# Design review: a minibinder against aminopyrimidine aminohydrolase

The target was a bacterial aminopyrimidine aminohydrolase. Its binding site was almost entirely helical, with aromatic and aliphatic side chains lying among many charged ones.

Target sequence: MKVSERLRRDADNIWKRIIEHPFVVELYAGTLPMDKFKFYVLQDYNYLVSAIRNFGIISSRADSVDAMREVIEILYLESESEFKGYEEFLGKLGCTIEDAVNVEPIPVNTSYTSFLLSTSSLKSYAESITSVLPCFWSYAEIAEFHRDKLRENGNRLYTEWASVYLSESYLKLVGKMRGLVDKAGEDFQYKKLKTTFITASRYEYMYWDAVYNTHTRHR

Starting binder, 64 residues: MFFGFLFYELFRLQDAFDSGKVSDEDRKEYERLKKLLDNVDLSDYEERREVAKRIADFILRLSS

Predicted complex (target, then binder):
Amino acid sequence: MKVSERLRRDADNIWKRIIEHPFVVELYAGTLPMDKFKFYVLQDYNYLVSAIRNFGIISSRADSVDAMREVIEILYLESESEFKGYEEFLGKLGCTIEDAVNVEPIPVNTSYTSFLLSTSSLKSYAESITSVLPCFWSYAEIAEFHRDKLRENGNRLYTEWASVYLSESYLKLVGKMRGLVDKAGEDFQYKKLKTTFITASRYEYMYWDAVYNTHTRHR
Amino acid sequence: MFFGFLFYELFRLQDAFDSGKVSDEDRKEYERLKKLLDNVDLSDYEERREVAKRIADFILRLSS
Repeated sequence: MKVSERLRRDADNIWKRIIEHPFVVELYAGTLPMDKFKFYVLQDYNYLVSAIRNFGIISSRADSVDAMREVIEILYLESESEFKGYEEFLGKLGCTIEDAVNVEPIPVNTSYTSFLLSTSSLKSYAESITSVLPCFWSYAEIAEFHRDKLRENGNRLYTEWASVYLSESYLKLVGKMRGLVDKAGEDFQYKKLKTTFITASRYEYMYWDAVYNTHTRHR
Repeated sequence: MFFGFLFYELFRLQDAFDSGKVSDEDRKEYERLKKLLDNVDLSDYEERREVAKRIADFILRLSS
């Protein structure tokens, strides 16, 4: 059994909660209020910037030149293509990059990004590449679980958002991330990777929960 | 997590297709480009650049 497969099996309880969270359920059903979706997208600016920094750290600590190269290519994807698409998507929502920059990160956003950065800075490469896997992989599993709801979803922006995570291109990227974890974890203490993977998975859940329940009106 | 390349290229392609008067041949090319975008290696810069160029060329042709 590959390390990533074992990690997913051992995290099944928290992953069920992620997949069944009302935010993603309502998003795929087309019933999610637009203000919650806008808030989620605006909050993601802080996460995106932190992810770029984090992949920079991970790439410098990868345990082979081939692994360094693969992580550098993901870093370039995140820093170049991800940011461009994020700005374009904000425009579809009637928001600007300045709106996103000025959003105060909610506590779970800060905690999750701090967890990722501290793991990559202070722990092993194996733990660092494991810590970023739930972010990539859970979006694919959410999409696969809820895909049939999209046929009755009347919100074009939501269906276009969701379709990205159903694409073969995205699934290939998830497969590459899993491969990096499988390789780095081959000779590593599984318990440490499990703790890391479950912690990151709990942050994914808490993030959905926070953006769903945060009051978005000005006080 | 936000995957900007796929969002950017997909939105551009779909917006152009929806706003244009499209022939049967334009529809076939749209479907080919969607399949190409659906299968691009996201970690490969040159592959992304090539797909983006083909989508840009299609959009330009539809708007001329």

The binder met this site through its N-terminal loop, its first helix and a stretch running from the end of the second helix into the third. Each step was made on, and compared with, the best design so far, called the baseline. All structures and outcomes here were computed, and none was measured experimentally.

## 1. Tyr8Ile and Tyr45Lys

Tyr8Ile in helix 1 and Tyr45Lys in helix 3 left predicted binding about the same, and neither was kept. Tyr8 had only grazed target Gly85, whereas isoleucine packed against Gly85 and Glu88. Lys45 rested on target Tyr76, as tyrosine had. Binder Arg12 gained a salt bridge to target Glu88 while binder Phe2 lost target Val41, so gains and losses may have cancelled.

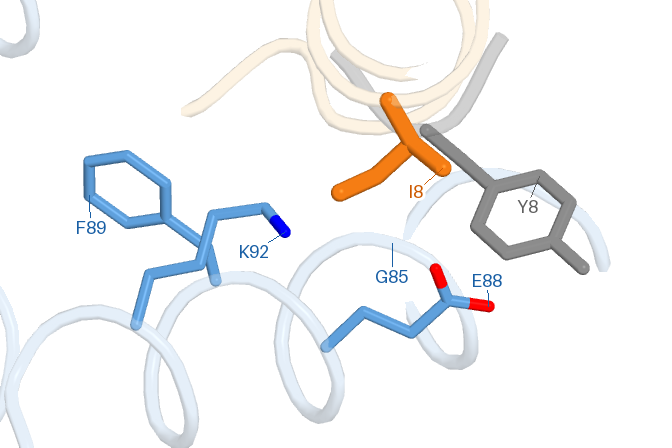
Tyr8Ile beside target Gly85, Glu88, Phe89 and Lys92, with the old side chain gray, the new one orange and target residues blue. Each close-up shows one of several predicted models, with close polar atoms joined by dashes; the description keeps to bonds found in a majority of the models.

## 2. Phe2Val

With Phe2Val in the N-terminal loop, the design ranked about level with the baseline, which stayed. Phenylalanine had packed against target Val41, Tyr86, Phe89 and Trp161. Valine instead met target Phe136 and Tyr170, and its backbone hydrogen-bonded to Tyr165. The loop apparently could trade one hydrophobic patch for another.

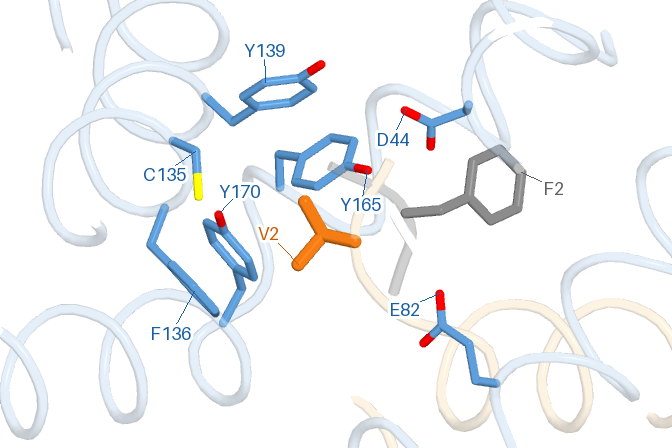
Phe2Val with target residues including Phe136, Tyr165 and Tyr170.

## 3. Phe7Leu and Phe11Met

Phe7Leu and Phe11Met, both in helix 1, were predicted to improve binding and entered the baseline. Leu7 kept the packing on target Phe89, Trp161 and Val164, exchanging Tyr165 for Glu160. Met11 kept target Phe89 and Lys92, exchanging Glu160 for Glu88. Aliphatic side chains may have fitted around Phe89 more easily than rigid rings, though neither substitution was tested alone. The gain came despite binder Asp15 now lying near the like charge of target Glu160.

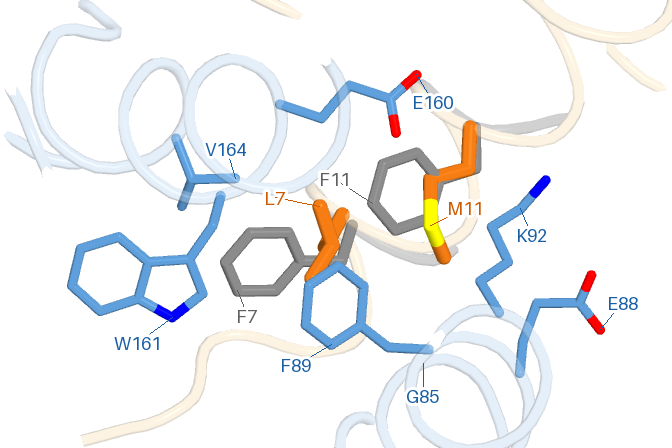
Phe7Leu and Phe11Met with target Glu88, Phe89, Lys92, Glu160, Trp161 and Val164.

## 4. Met1Trp, Asp38Glu, Val40Gln and Arg48Met

The combination of Met1Trp, Asp38Glu, Val40Gln and Arg48Met ranked far lower and was dropped. No reliable bound arrangement emerged, so only the old contacts offered clues. Met1 had nestled against target Cys135, Phe136 and Tyr139, where tryptophan may have been too bulky. Asp38 and Val40 had hydrogen-bonded to target Ser169, and methionine could not replace the salt bridge from Arg48 to target Glu80.

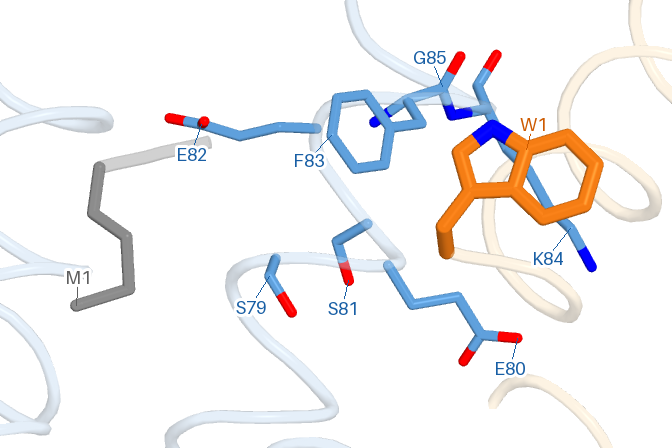
Met1Trp laid onto the earlier design's pose, with target residues Ser79 through Gly85.

## 5. Phe2Asp, Tyr8Arg, Met11Leu and Asp41Gln

Phe2Asp, Tyr8Arg, Met11Leu and Asp41Gln together were predicted to impair binding severely and were discarded. The variant could not be placed with confidence. In the baseline, Phe2 lay against target Leu48, Gly85, Tyr86 and Phe89, a largely nonpolar setting probably ill suited to a carboxylate. Gln41 also lacked the charge that had paired Asp41 with target Lys176. Positions 8 and 11 had both touched target Glu88, but their share of the loss was unknown.

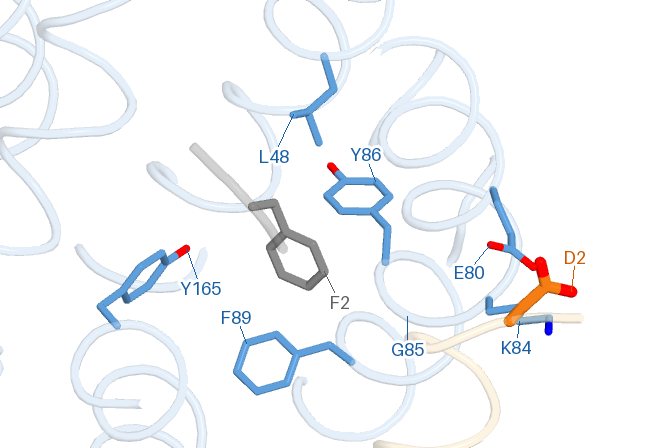
Phe2Asp laid onto the earlier design's pose, with target residues including Leu48, Gly85, Tyr86 and Phe89.

## 6. Gln14Asn

The modelled interaction got stronger with Gln14Asn in helix 1, which was carried forward. Glutamine had only brushed target Arg156 and Glu160, while asparagine formed a hydrogen bond to Glu160. The close approach of binder Asp15 to that glutamate also disappeared. The shorter amide probably sat at a better distance for bonding, and the eased repulsion may have helped.

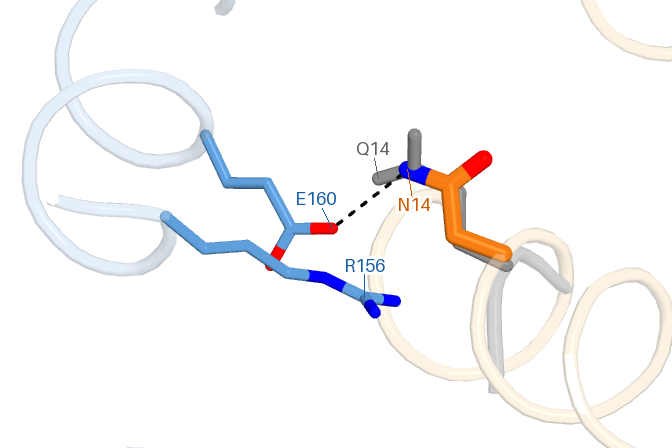
Gln14Asn with target Arg156 and Glu160.

## 7. Leu10Ile and Leu42Ile

Leu10Ile and Leu42Ile made no appreciable difference to the prediction and were not retained. In helix 1, Ile10 loosened the packing that leucine had made on target Glu160. In the loop before helix 3, Ile42 kept target Leu173 and traded Ser169 for Leu77. Together, these hydrophobic isomers seemed to redistribute contact without adding much.

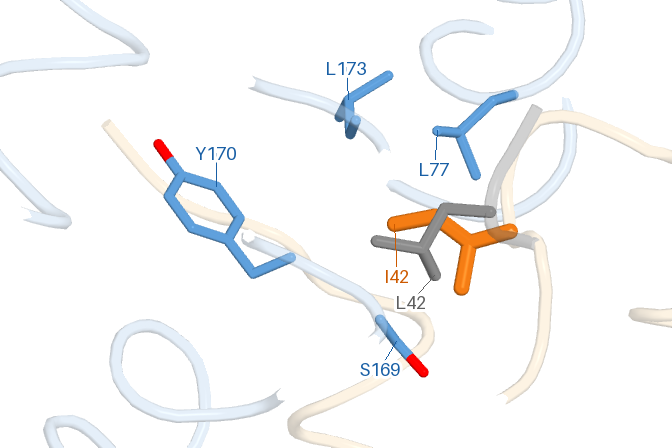
Leu42Ile with target Leu77, Ser169, Tyr170 and Leu173.

## 8. Asp18Ser, Asp38Phe, Asp41Glu and Leu42Thr

A variant carrying Asp18Ser, Asp38Phe, Asp41Glu and Leu42Thr came out far behind in the prediction and was set aside. Its position on the target was uncertain. Serine removed the charge that had paired with target Arg156, and phenylalanine put a large ring where Asp38 had hydrogen-bonded to target Glu168 and Ser169. Glu41 lengthened the partner of target Lys176, and Thr42 offered less nonpolar surface to target Leu173. Any of these could have contributed.

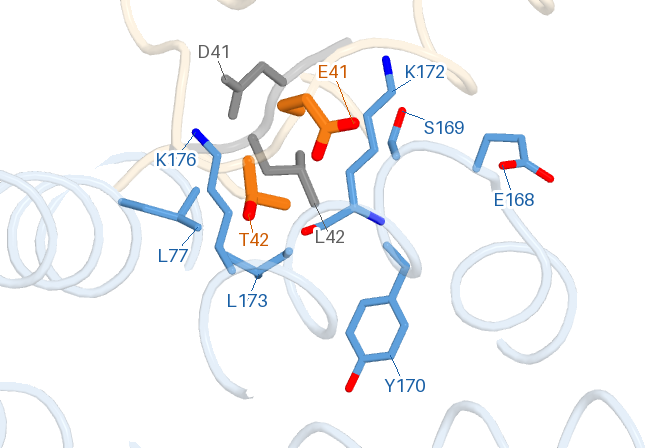
Leu42Thr and Asp41Glu laid onto the earlier design's pose, with target residues including Ser169, Leu173 and Lys176.

## 9. Phe5Met

Phe5Met, near the start of helix 1, weakened the modelled interaction, so phenylalanine stayed. The ring had packed on target Ser81, but methionine made only glancing contact with Leu77, Ser81 and Glu82. Binder Phe3 also lost its packing on target Phe136. A broad, flat side chain probably covered this spot better than a flexible one.

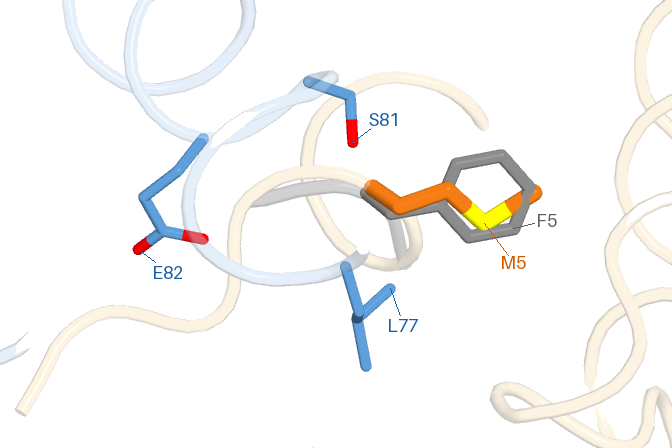
Phe5Met with target Leu77, Ser81 and Glu82.

## 10. Arg48Asn

The design ranked lower with Arg48Asn in helix 3, and the baseline was unchanged. Arginine had packed on target Leu77 and hydrogen-bonded to Ser81, whereas asparagine scarcely reached Leu77. Farther away, binder Phe3 lost target Phe136 and binder Asp38 lost a hydrogen bond to target Glu168. The position appeared to need both length and a polar tip.

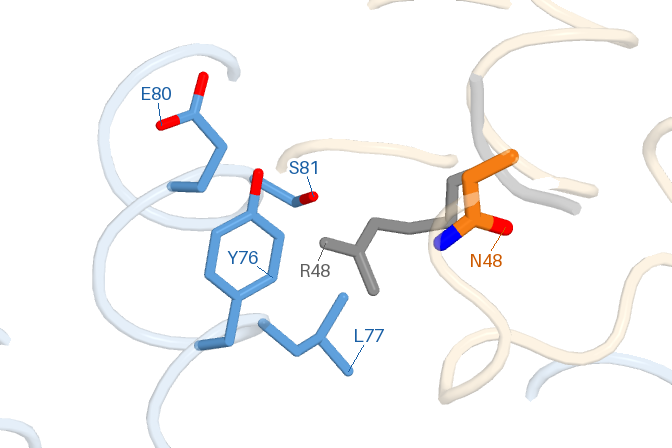
Arg48Asn with target Tyr76, Leu77, Glu80 and Ser81.

## 11. Phe5Lys and Val40Gln

Pairing Phe5Lys with Val40Gln was predicted to impair binding greatly, and both were dropped. No dependable complex was obtained. Lysine removed the ring from target Ser81, consistent with the loss in step 9. Val40 had bonded to target Ser169 through its backbone, so that contact did not explain any effect of glutamine. Val40Gln had also been present in step 4, but was never isolated.

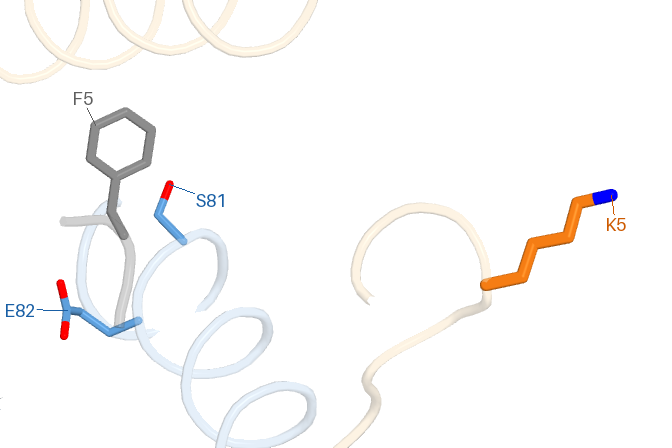
Phe5Lys laid onto the earlier design's pose, with target Ser81 and Glu82.

## 12. Phe3His, Tyr8Glu, Asn14Arg and Arg48Asp

Phe3His, Tyr8Glu, Asn14Arg and Arg48Asp put the design far behind in the prediction, and none was kept. The binding geometry was unresolved. Phe3 had packed on target Glu82, Phe136, Tyr170 and Leu173, and Asn14 had bonded to target Glu160. The new acids at positions 8 and 48 would have lain near target Glu88 and Glu80, making repulsion one plausible cause.

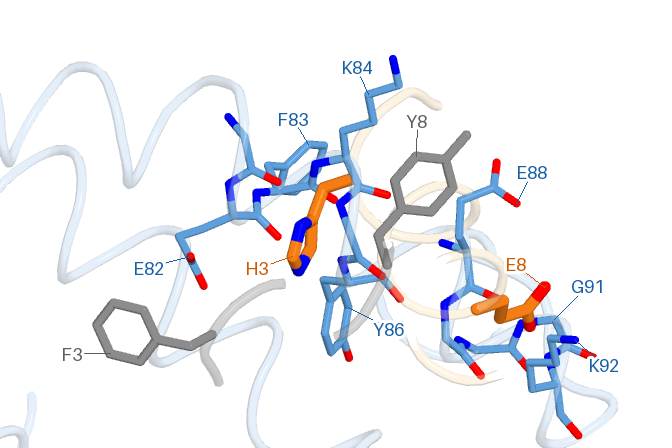
Phe3His and Tyr8Glu laid onto the earlier design's pose, with target residues Ser81 through Lys92.

## 13. Phe5Ile and Leu7Gln

The modelled interaction became much weaker with Phe5Ile and Leu7Gln, which were not adopted. Ile5 packed on target Glu80 instead of Ser81. Gln7 retained target Trp161 and Val164 and bonded to the Trp161 backbone, but lost Phe89 and Glu160. Binder Gly4 also lost its hydrogen bond to target Glu82, and binder Asp41 its salt bridge to target Lys176. The new hydrogen bond apparently could not repay this wider disruption.

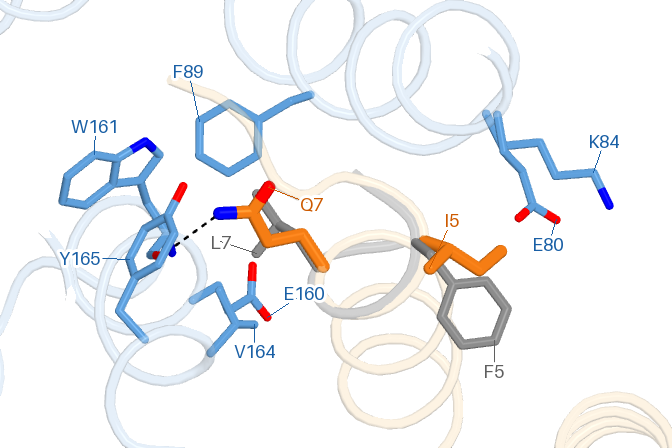
Leu7Gln and Phe5Ile with target residues including Glu80, Phe89, Trp161 and Val164.

## 14. Phe3Ala, Tyr8Arg, Asp38Asn and Ser43Thr

With Phe3Ala, Tyr8Arg, Asp38Asn and Ser43Thr, the design came out ahead in the prediction and became the baseline. Ala3 gave up the ring's contacts, instead packing on target Tyr165 and bonding to it through the backbone. Binder Met1 gained packing on target Glu78 and a backbone hydrogen bond with Cys135, suggesting that the loop had resettled.

Arg8 added target Lys84 to its contacts with Gly85 and Glu88. Asn38 preserved the hydrogen bonds and packed on target Glu168 without bringing a like charge. Thr43 kept the bond to target Lys176 and added packing there. No substitution could be credited alone, though Arg8 had evidently not been enough to doom a design, despite its presence in step 5.

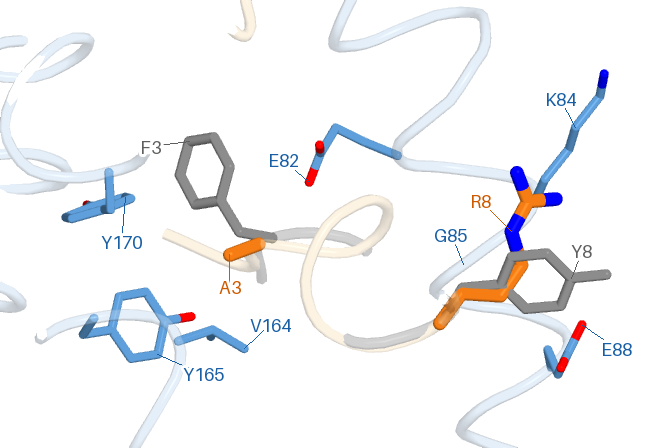
Phe3Ala and Tyr8Arg with target residues including Glu82, Lys84, Gly85, Glu88 and Tyr165.

## 15. Met1Asn, Phe2Ile, Gly4His and Thr43His

Met1Asn, Phe2Ile, Gly4His and Thr43His ranked far below the baseline and were discarded. No convincing docked structure resulted. Asparagine was a short, polar replacement for Met1 against target Phe136 and Tyr170, and isoleucine removed the ring beside target Tyr86 and Phe89. Histidine may have crowded the backbone bond from Gly4 to target Glu82, or disturbed the contact of position 43 with target Lys176.

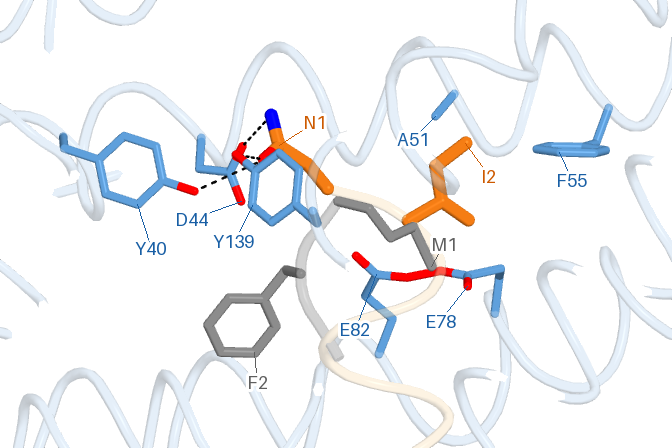
Met1Asn and Phe2Ile with target residues including Tyr40, Asp44, Glu78, Glu82 and Tyr139.

## 16. Phe2Tyr

Predicted binding was essentially unchanged by Phe2Tyr, so Phe2 remained. Tyrosine kept the packing on target Gly85, Tyr86 and Phe89 and bonded to the Gly85 and Tyr86 backbones, but lost Leu48. Binder Met1 regained target Tyr139 while losing its bond with Cys135. The added hydroxyl seemed to be accommodated without net benefit.

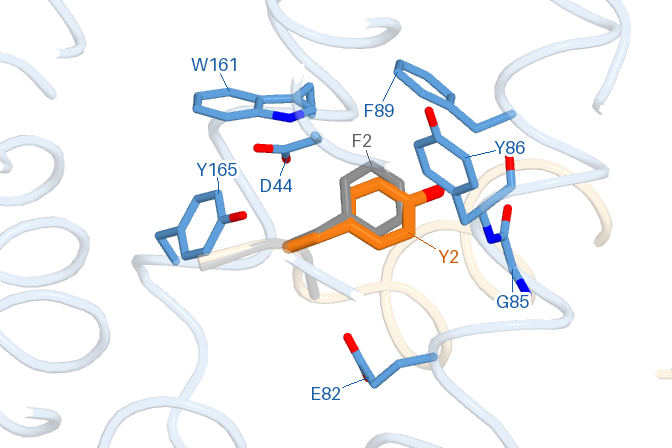
Phe2Tyr with target residues including Gly85, Tyr86 and Phe89.

## 17. Phe5Val, Arg8Trp, Leu42Phe and Arg48Leu

The set Phe5Val, Arg8Trp, Leu42Phe and Arg48Leu was predicted to impair binding and was not kept. Val5 retained the contacts with target Ser81 and Glu82, and Phe42 added target Leu77 and Tyr170. However, Trp8 lost target Lys84 and Gly85, and binder Phe2 lost target Leu48 and Gly85. Leu48 on the binder hardly touched target Ser81, giving up arginine's hydrogen bond there, its salt bridge to Glu80 and its packing on Leu77. These losses probably outweighed the extra packing.

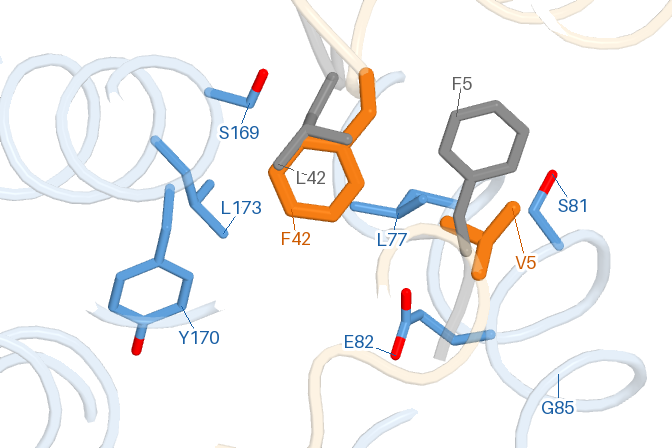
Leu42Phe and Phe5Val with target residues including Leu77, Ser81, Glu82, Tyr170 and Leu173.

## The resulting design and the target's preferences

The best design came from step 14. It ranked far higher than the start and had a confidently predicted interface, carrying Phe3Ala, Phe7Leu, Tyr8Arg, Phe11Met, Gln14Asn, Asp38Asn and Ser43Thr.

Final binder sequence: MFAGFLLRELMRLNDAFDSGKVSDEDRKEYERLKKLLNNVDLTDYEERREVAKRIADFILRLSS

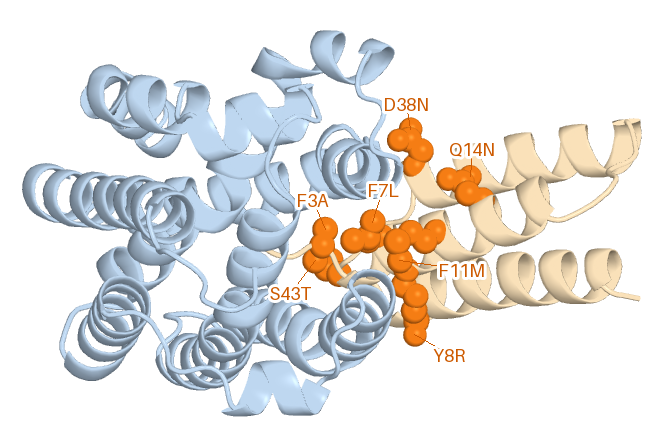
The whole final complex, with the target pale blue, the binder pale orange and side chains that differ from the start shown as orange spheres.

The predictions favored a hydrophobic N-terminal loop and helix face. Binder Met1 lay against target Phe136 and Tyr170, and binder Leu7 and Met11 flanked target Phe89. Position 2 tolerated valine or tyrosine, and position 3 did not need a ring. The clearest single-substitution evidence favored phenylalanine at 5 over target Ser81, asparagine at 14 for target Glu160, and arginine at 48 reaching target Leu77, Glu80 and Ser81.

Around that core, the favored design held target Glu168 and Ser169 with hydrogen bonds from binder residues 37 to 40. It paired binder Arg12 with target Glu88, binder Asp15 and Asp18 with target Arg156, and binder Asp41 with target Lys176.

The predictions argued against replacing Phe5 or shortening Arg48. With less certainty, because the substitutions came in groups, they also disfavored polar residues at binder positions 1 and 7, a charge at 2, bulk at 4 or 38, and acids facing target Glu80 or Glu88.